# Mutating a nanobody against a bacterial YdhG-like protein

The target is a bacterial YdhG-like domain-containing protein.

Target sequence: MSDSTVEDFLKSYNPEVRQLVLKTRAVVLAVIPDAIEQVDSPSKIIAYGFGLKYADLICAIAPYKSYVNLIFSQAAQLPDPRGLLTGTGKRARHVKIKTATDIESPGVRSLLEAAVASMTH

Starting nanobody, numbered sequentially along the chain: QVQLQESGGGLVQAGGSLRLSCTVSGRDLGSDVLGWFRQAAGKGREFVAAMIWDRDITYHTDSVKGRFTISKDSAKNTMYLQMNSLKPEDTAVYYCAHIRRTYVDNLESGVDNWGQGTQVTVSS

In silico complex, binder last:
């Protein structure tokens, strides 16, 4: 049932981007199976966290025309030894995902695991 | 478009209980977030409690925690707010809300549809 909401959100994106989102989503949910998933259509993201407020946000998937960003809301203190995070915000950073290989990078899984660990403290 | 209708408000003595209902129509609820807000006379609208409809997950503001319980009846598309140990400061118009955007600092800013409100008056 939650899959139909994600499917509706993705209807306006081309098939390659839809597949990147779905593969990224699968990785996120594999690392964080208990995440509360919320589609925010006005912001054009799929958000994941353990509550309802911004401080509870772990990450979000933002599709674009030809790529996907995996956004980490509180990334300033995340270990990123592979240098995958980019962006200029005070706290949020993202991993740019252009291909399925980018999603499969061990660095993406490591970042997700670190983000979850930082929330449980 | 979701429609929300509250009921169950009224006058009650301090220490008493009321149960508010919010019937939802116009949309099949899945992982939608529904909530209760309240507005005392002359004050802004404040968050009380929320639930994720298809999950067993609820949230309550600190001032009502332990006294108010949010719940649902899926067959009736109805959310409830059970209010126990009521105090005069709980006097307010209570609104049912559909919260479209979460992961925000102010949950009111994420609301896209409000009910018309139901008055709760707690006398001393």
């Amino acid at each position: 049932m939650s899959d139909s909401t994600v499917e509706d959100f993705l209807k306006s994106y081309n098939p390659e981007v839809r597949q990147l989102v779905l593969k990224t989503r699968a990785v996120v949910l594999a690392v964080i199976p208990d995440a509360i998933e919320q589609v925010d259509s006005p912001s054009k993201i799929i958000a994941y966290g353990f509550g309802l407020k911004y401080a509870d946000l772990i990450c979000a998937i933002a599709p674009y025309k030809s790529y996907v960003n995996l956004i980490f809301s509180q990334a300033a203190q995340l270990p990123d030894p592979r240098g995958l995070l980019t962006g200029t915000g005070k706290r949020a950073r993202h991993v740019k995902i252009k291909t399925a290989t980018d999603i499969e990078s061990p660095g993406v899984r490591s970042l997700l695991e670190a983000a979850v660990a930082s929330m449980t403290h | 478009q979701v429609q929300l209708q509250e009921s169950g408000g009224g006058l009650v003595q301090a220490g008493g209980s009321l149960r508010l209902s919010c019937t939802v129509s116009g949309r099949d609820l899945g992982s939608d977030v529904l909530g209760w807000f309240r507005q005392a006379a002359g004050k802004g609208r404040e968050f009380v409690a929320a639930m994720i409809w298809d999950r067993d997950i609820t949230y309550h503001t600190d001032s009502v925690k332990g006294r108010f319980t949010i719940s649902k009846d899926s067959a009736k598309n109805t959310m409830y707010l059970q209010m126990n140990s009521l105090k005069p400061e709980d006097t307010a118009v209570y609104y049912c809300a559909h919260i479209r955007r979460t992961y925000v600092d102010n949950l009111e800013s994420g609301v896209d549809n409000w009910g018309q409100g139901t008055q709760v008056t707690v006398s001393s």

Every structure and every change in binding described here is a computational prediction, and none has been checked by measurement.

## Candidate 1: R55L

In the binder's CDR2, R55 hydrogen-bonds to the backbone of target A35. What happens when leucine takes its place?

Result: Predicted affinity is about the same, and the starting design remains the running best. L55 makes no lasting contact with the target, which suggests that the arginine's hydrogen bond contributes little.

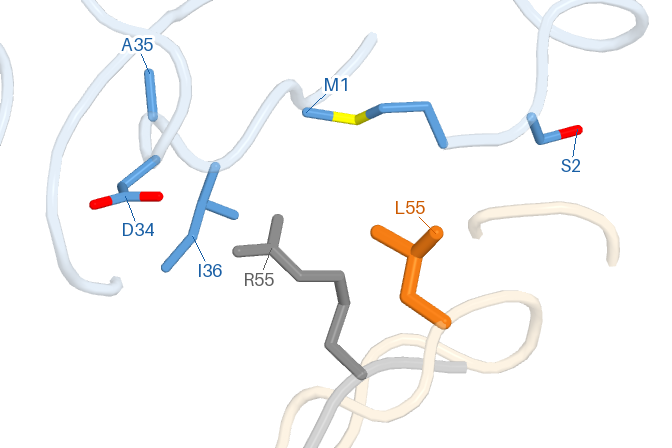
R55L near target D34, A35 and I36, with the old side chain in gray, the new one in orange and target residues in blue. These views use one predicted model apiece and draw its polar contacts as dashes; only those that persist from model to model count as bonds in the text.

## Candidate 2: Y103W

Binder Y103, in CDR3, lies against target Q38, A47, Y48, G49, G51, K53, D56 and L57. It hydrogen-bonds to the backbone of target I36, G49 and G51, and pairs its own backbone with L52. How does tryptophan fare here?

Result: The candidate scores far below the running best and is dropped. No reliable binding arrangement emerges. The larger indole may not fit the space that holds tyrosine.

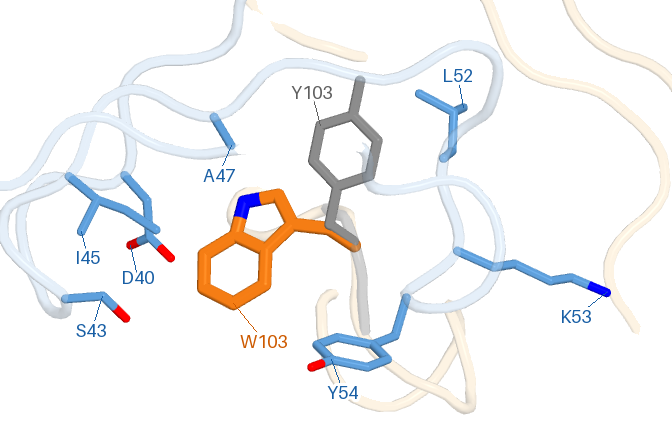
Y103W with target D40, S43, I45, A47 and L52 to Y54.

## Candidate 3: L107F

Further along the binder's CDR3, L107 rests on target L52. What does an aromatic ring do in this spot?

Result: Computed binding goes up, and L107F joins the running best. F107 covers both L52 and K53 of the target. Binder I57 gains contact with target L52, and binder R101 with target P42. Binder R55 loses its bond to target A35, and binder Y59 leaves target G51 and L52. The broad ring probably buries more of the nonpolar surface formed by L52 and the hydrocarbon stem of K53.

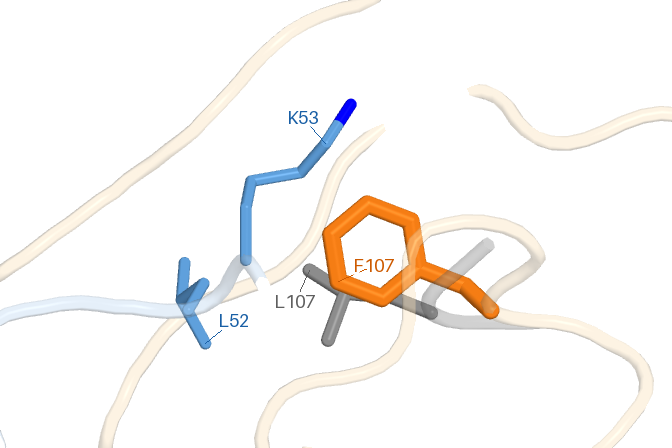
L107F beside target L52 and K53.

## Candidate 4: Y103F

Binder Y103 now touches target A47, G49, G51, K53, D56 and L57, hydrogen-bonds to the G49 backbone and pairs main chains with Y54. What follows from removing its hydroxyl?

Result: Predicted affinity decreases, so tyrosine stays. F103 still packs widely, adding target I36, Q38 and Y48, and its backbone pairs with target L52. The hydrogen bond to G49 is gone, as are the contacts of binder I57 with target L52 and binder R101 with target P42. In this design, the hydroxyl seems to help seat the loop.

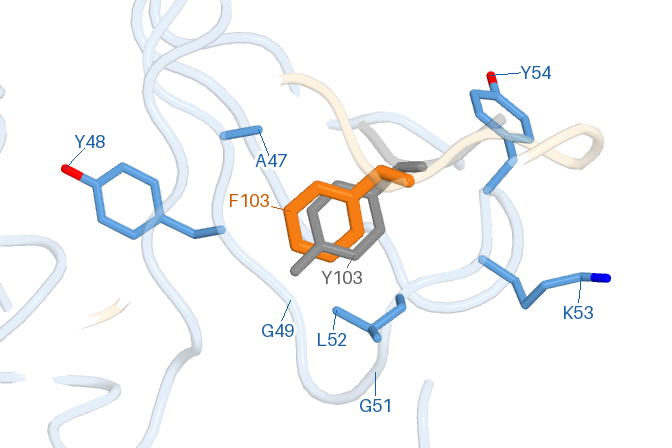
Y103F among target A47 to G49 and G51 to Y54.

## Candidate 5: Y103N

Binder Y103 both packs between target A47 and L57 and hydrogen-bonds to target G49. How does asparagine, small and polar, compare?

Result: Computed binding goes down sharply, and the mutation is discarded. The binder cannot be placed on the target with confidence. An amide can form hydrogen bonds, but this one is probably too short to reach the same partner or fill the ring's space.

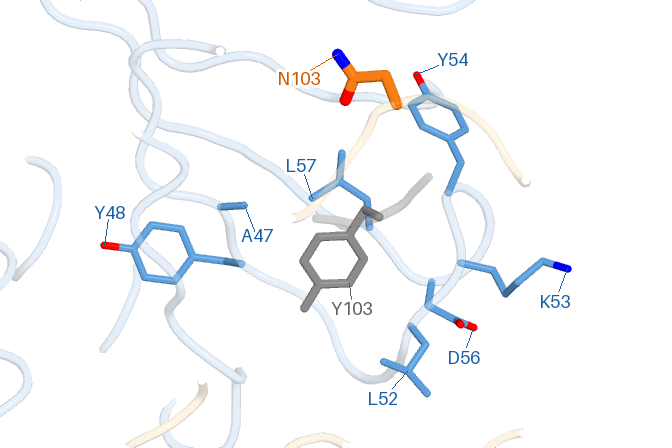
Y103N laid onto the earlier design's pose, near target A47, Y48, D56 and L57.

## Candidate 6: S31F

In the binder's CDR1, S31 hydrogen-bonds through its backbone to target Q38. What if its side chain becomes phenylalanine?

Result: There is a large decrease in predicted affinity, and serine is kept. With no dependable model of the complex, there are no new contacts to explain it. The old bond does not need serine's side chain, so one possibility is that the ring crowds a close approach to the target.

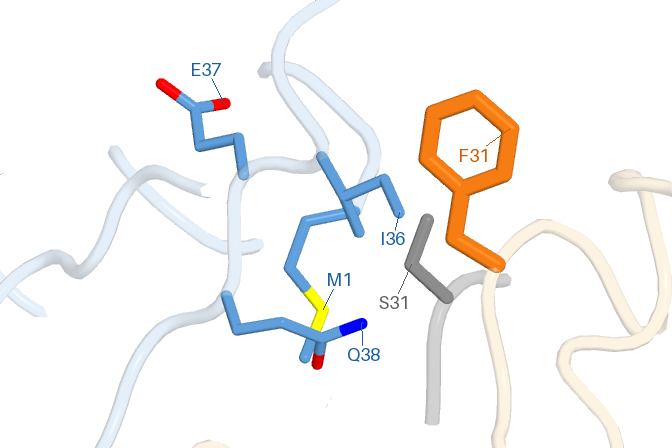
S31F with target M1, I36, E37 and Q38.

## Candidate 7: Y103V

The ring of binder Y103 meets nonpolar target residues, including A47 and L57. What does valine, compact and hydrophobic, make of that setting?

Result: Y103V scores far below the running best, which is unchanged. The prediction settles on no trustworthy pose. Hydrophobicity alone appears insufficient, since valine lacks the ring's reach and flat face.

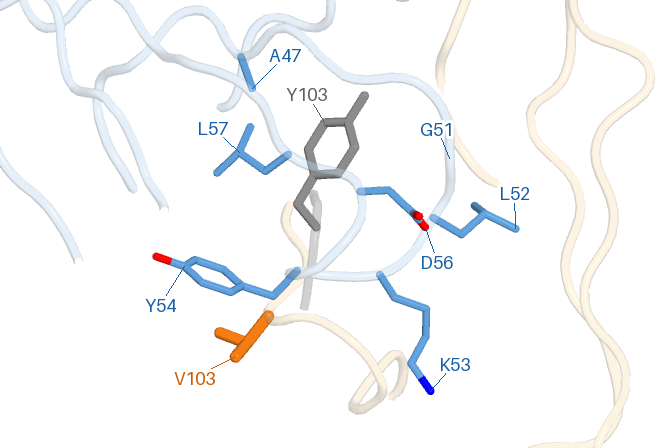
Y103V laid onto the earlier design's pose, with target A47, G51 to Y54, D56 and L57.

## Candidate 8: D105F

Binder D105, in CDR3, lies against target K53 and hydrogen-bonds to the backbone of target Y54. What comes of exchanging the acid for phenylalanine?

Result: Computed binding goes down steeply, and D105 stays. The binder's placement becomes uncertain. A phenyl ring can neither replace the carboxylate's hydrogen bond nor complement the nearby lysine, which may account for the loss.

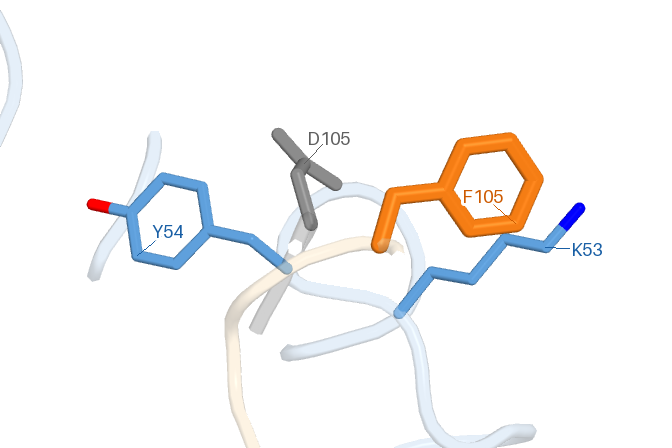
D105F beside target K53 and Y54.

## Candidate 9: V104T

Binder V104, in CDR3, only grazes target L52, K53 and Y54. Threonine has nearly the same shape, with a hydroxyl in place of a methyl. Which way does the prediction move, if at all?

Result: Predicted affinity increases, and the running best now carries V104T with L107F. T104 forms a main-chain hydrogen bond with the backbone of target L52, and binder D105 gains a salt bridge to target K53. Neither uses the new hydroxyl, so the benefit may be indirect: threonine could suit a partly exposed position and help the loop settle.

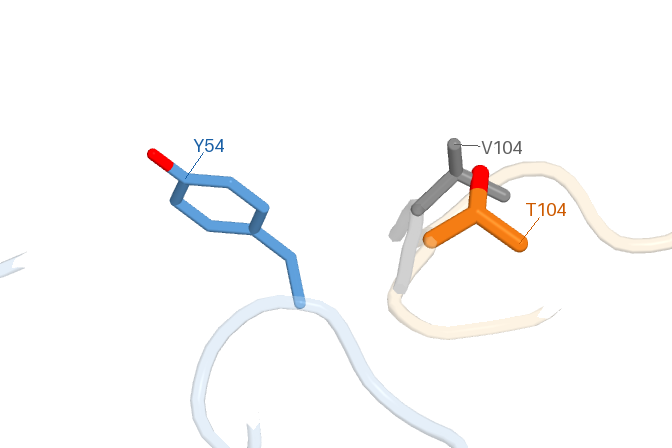
V104T next to target Y54.

## Candidate 10: F107L

Binder F107 sits on target L52 and K53. With T104 in place, what does a return to leucine do?

Result: The reversal scores below the running best, so F107 is retained. L107 still touches both target residues, but the surroundings change. Binder V33 and I52 lose target L52, and binder I57 loses target I36, while binder F47, R55 and Y59 pick up target L52, A35 and G51, respectively. The ring may therefore matter partly for how it organizes neighbouring packing.

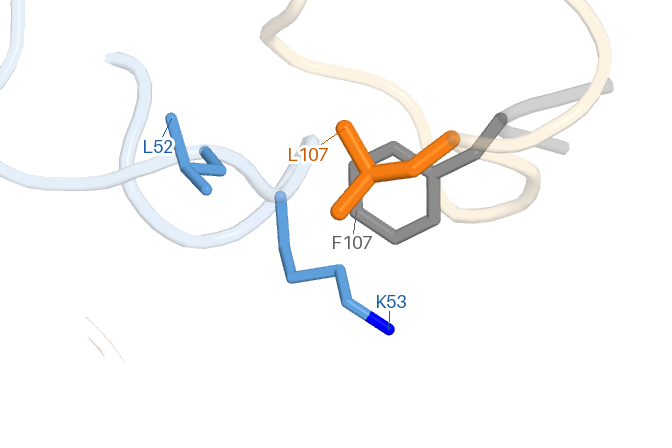
F107L with target L52 and K53.

## Candidate 11: Y103I

In the running best, binder Y103 contacts target Q38, A47, Y48, G49, G51, D56 and L57, with hydrogen bonds to the backbone of I36, G49 and L52. How does isoleucine behave here?

Result: Predicted affinity decreases greatly, and the candidate is set aside. The binder shifts, with I103 touching target D40, K53, Y54 and L57 and bonding through its backbone to Q38. Binder R55 and Y59 find new hydrogen bonds, but binder I57 leaves target G51 and L52, and binder R101 stops packing against target D40. A branched aliphatic chain apparently cannot hold the ring's place along target A47 to G49.

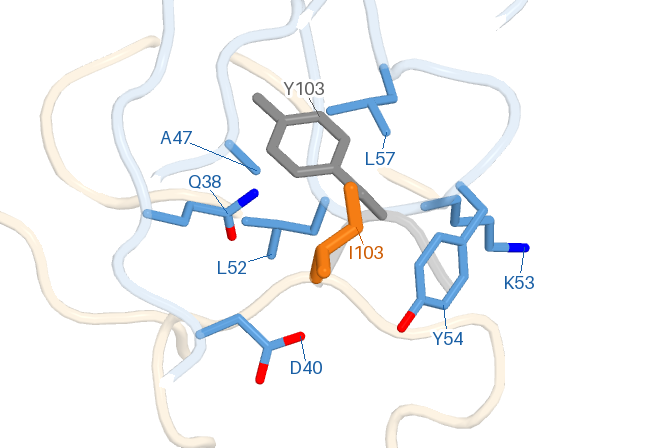
Y103I with target Q38, D40, A47, L52 to Y54 and L57.

## Candidate 12: Y103F alongside T104

Binder Y103 hydrogen-bonds to the backbone of target I36 and G49. How does phenylalanine compare now that its neighbour is threonine?

Result: Computed binding goes down, and tyrosine again stays. F103 keeps most of the packing and the backbone pairing with target L52, but loses the bonds to I36 and G49. Binder I57 also loses target L52. New hydrogen bonds from binder T102 to target Q38 and binder R55 to target A35 do not seem to compensate.

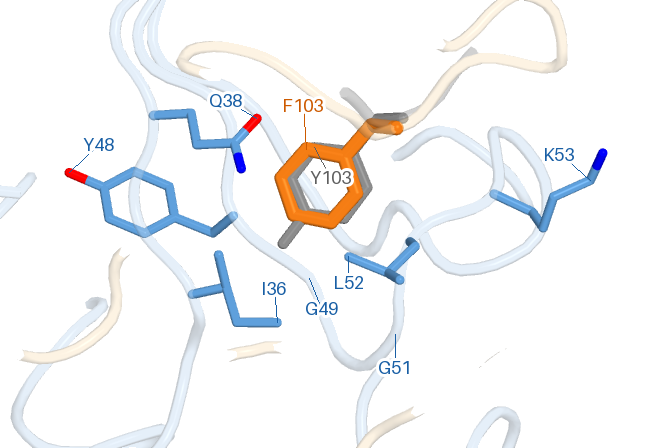
Y103F among target I36, Q38, Y48, G49 and G51 to K53.

## Candidate 13: R101W

Binder R101, in CDR3, lies against target D40 and P42 and forms a salt bridge with D40. What happens with tryptophan, also large but uncharged?

Result: This candidate scores far below the running best and is not kept. W101 still touches D40, but the salt bridge and the P42 contact disappear. Charge pairing is probably what this acidic spot rewards, and bulk does not replace it.

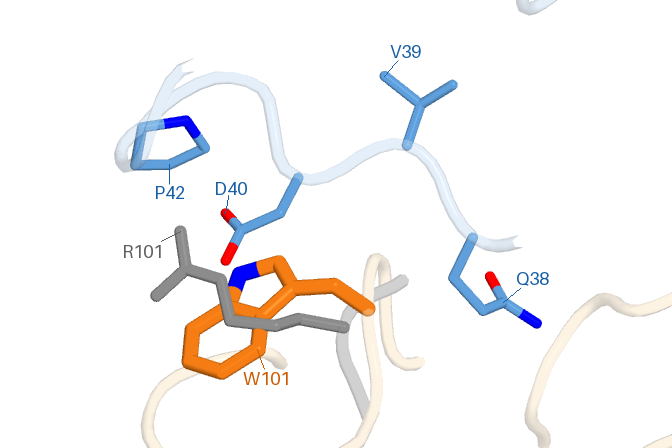
R101W near target Q38, V39, D40 and P42.

## Candidate 14: Y103N alongside T104

Binder Y103 lies along target A47 to G49 and reaches the backbone of target I36. How does asparagine do in the loop that carries T104?

Result: Predicted affinity decreases sharply, leaving the running best as it is. Once more, no convincing pose is found. Whatever T104 contributes, it does not appear to make up for a missing ring.

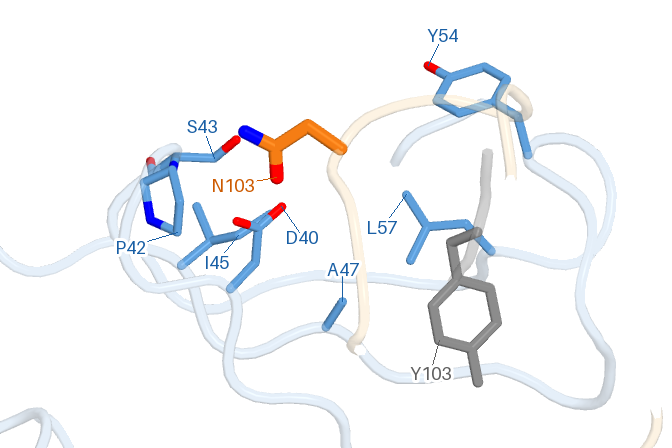
Y103N laid onto the earlier design's pose, near target D40, I45, A47, Y54 and L57.

## Candidate 15: D105E

Binder D105 now makes a salt bridge with target K53. Glutamate keeps the charge and adds a methylene. What does the extra length do?

Result: Computed binding goes down by a wide margin, so aspartate remains. E105 merely brushes target Y54, the salt bridge is lost, and binder T104 no longer pairs with the backbone of target L52. Binder R55 does gain a bond to target A35, and binder Y103 a contact with target K53. The likely lesson is that the charge has to sit at a particular distance from the backbone.

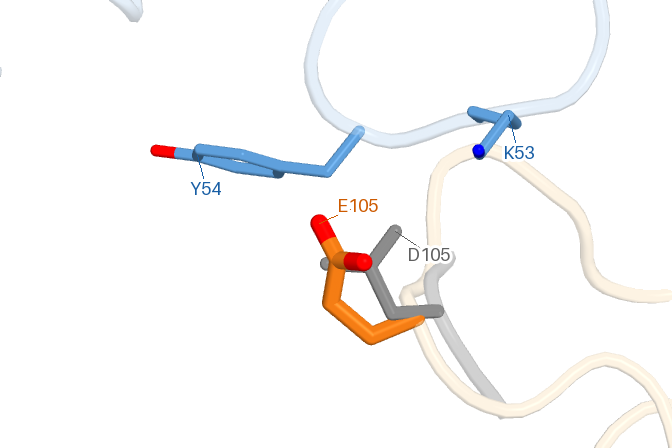
D105E beside target K53 and Y54.

## Candidate 16: T102I

Binder T102, in CDR3, makes only glancing contact with target Q38, G51 and L52. What changes with isoleucine, also branched but longer and nonpolar?

Result: T102I scores above the running best and is carried forward with V104T and L107F. I102 packs against target Q38 and L52 and bonds through its backbone to Q38. The backbones of binder R100 and T104 gain bonds to target Q38 and Y54, respectively, while binder Y103 gives up its contact with Q38. Isoleucine plausibly fills a gap and steadies the loop against the target.

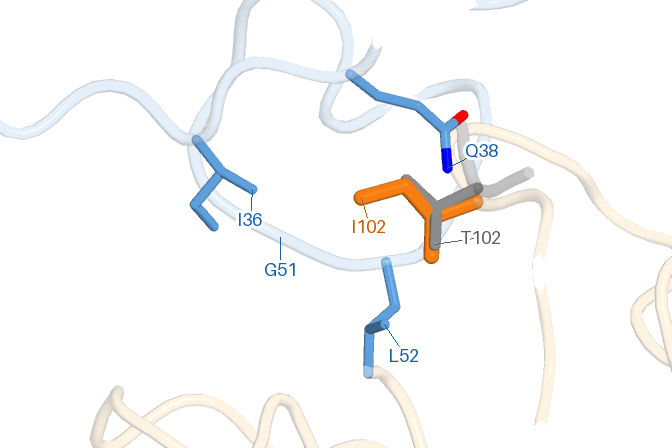
T102I with target I36, Q38, G51 and L52.

## Candidate 17: Y103F alongside I102 and T104

Binder Y103 now rests on target A47, Y48, G49, D56 and L57, still hydrogen-bonded to the backbone of I36, G49 and L52. What does removing the hydroxyl do in this setting?

Result: Computed binding is essentially level, and the running best keeps tyrosine. F103 loses the bonds to I36 and G49, but touches target I36, A47 to G49, G51 and L57 and keeps its backbone pairing with L52. The anchoring around binder I102 may make the hydroxyl less important, though the contacts do not settle this.

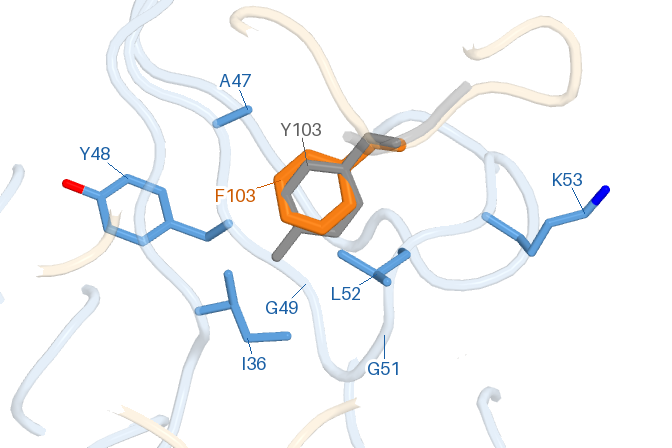
Y103F among target I36, A47 to G49 and G51 to K53.

## Candidate 18: R100N

Binder R100, in CDR3, hydrogen-bonds through its backbone to target Q38. What is the effect of the shorter, neutral asparagine?

Result: Predicted affinity hardly changes, and the mutation is not adopted. N100 makes the same backbone bond, which suggests that the arginine side chain adds little here.

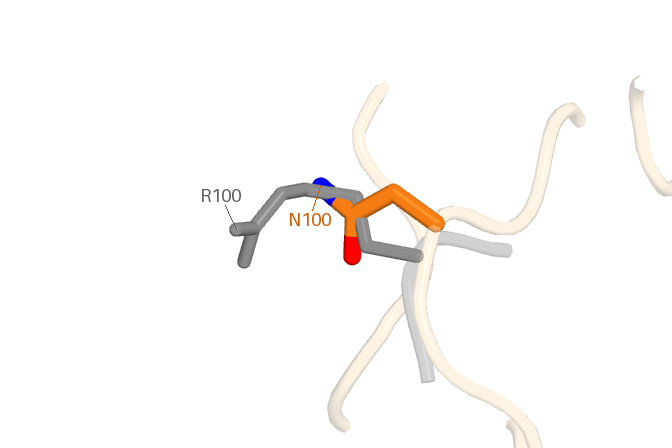
R100N, with no target residue close enough to be drawn.

## The overall best design

The best design carries T102I, V104T and L107F, all in CDR3. It scores far above the starting nanobody, and its interface is predicted with confidence.

Final sequence: QVQLQESGGGLVQAGGSLRLSCTVSGRDLGSDVLGWFRQAAGKGREFVAAMIWDRDITYHTDSVKGRFTISKDSAKNTMYLQMNSLKPEDTAVYYCAHIRRIYTDNFESGVDNWGQGTQVTVSS

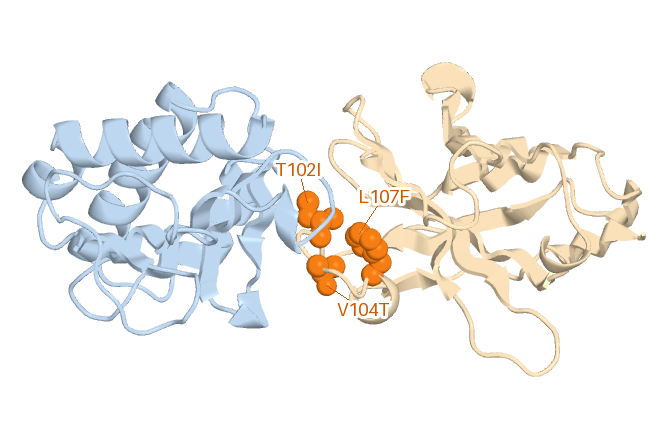
The whole final complex, with the target in pale blue, the binder in pale orange and the side chains of I102, T104 and F107 as orange spheres.

## What does this target want from a binder?

The predictions favor a CDR3 whose backbone hydrogen-bonds to target Q38, L52 and Y54, with a six-membered aromatic ring at binder position 103 lying against target A47 to G49 and L57. Tyrosine is the most dependable choice, as it also bonds to the backbone of target I36 and G49. Phenylalanine matches it only once I102 is present.

Around target L52, they favor hydrophobic cover: isoleucine at binder position 102 and phenylalanine at 107, supported by binder V33, I52, I57 and Y59. Threonine is preferred to valine at 104, perhaps through its effect on the loop. On either side of the ring they favor matched charges, with binder R101 facing target D40 and binder D105 facing target K53.

Binder positions 55 and 100 each tolerate the one substitution tried. The changes to avoid, by these predictions, are tryptophan, asparagine or a branched aliphatic residue at 103, phenylalanine at 31, and an aromatic residue in place of R101 or D105. Even lengthening D105 to glutamate is costly, so a complementary charge appears to need suitable reach as well.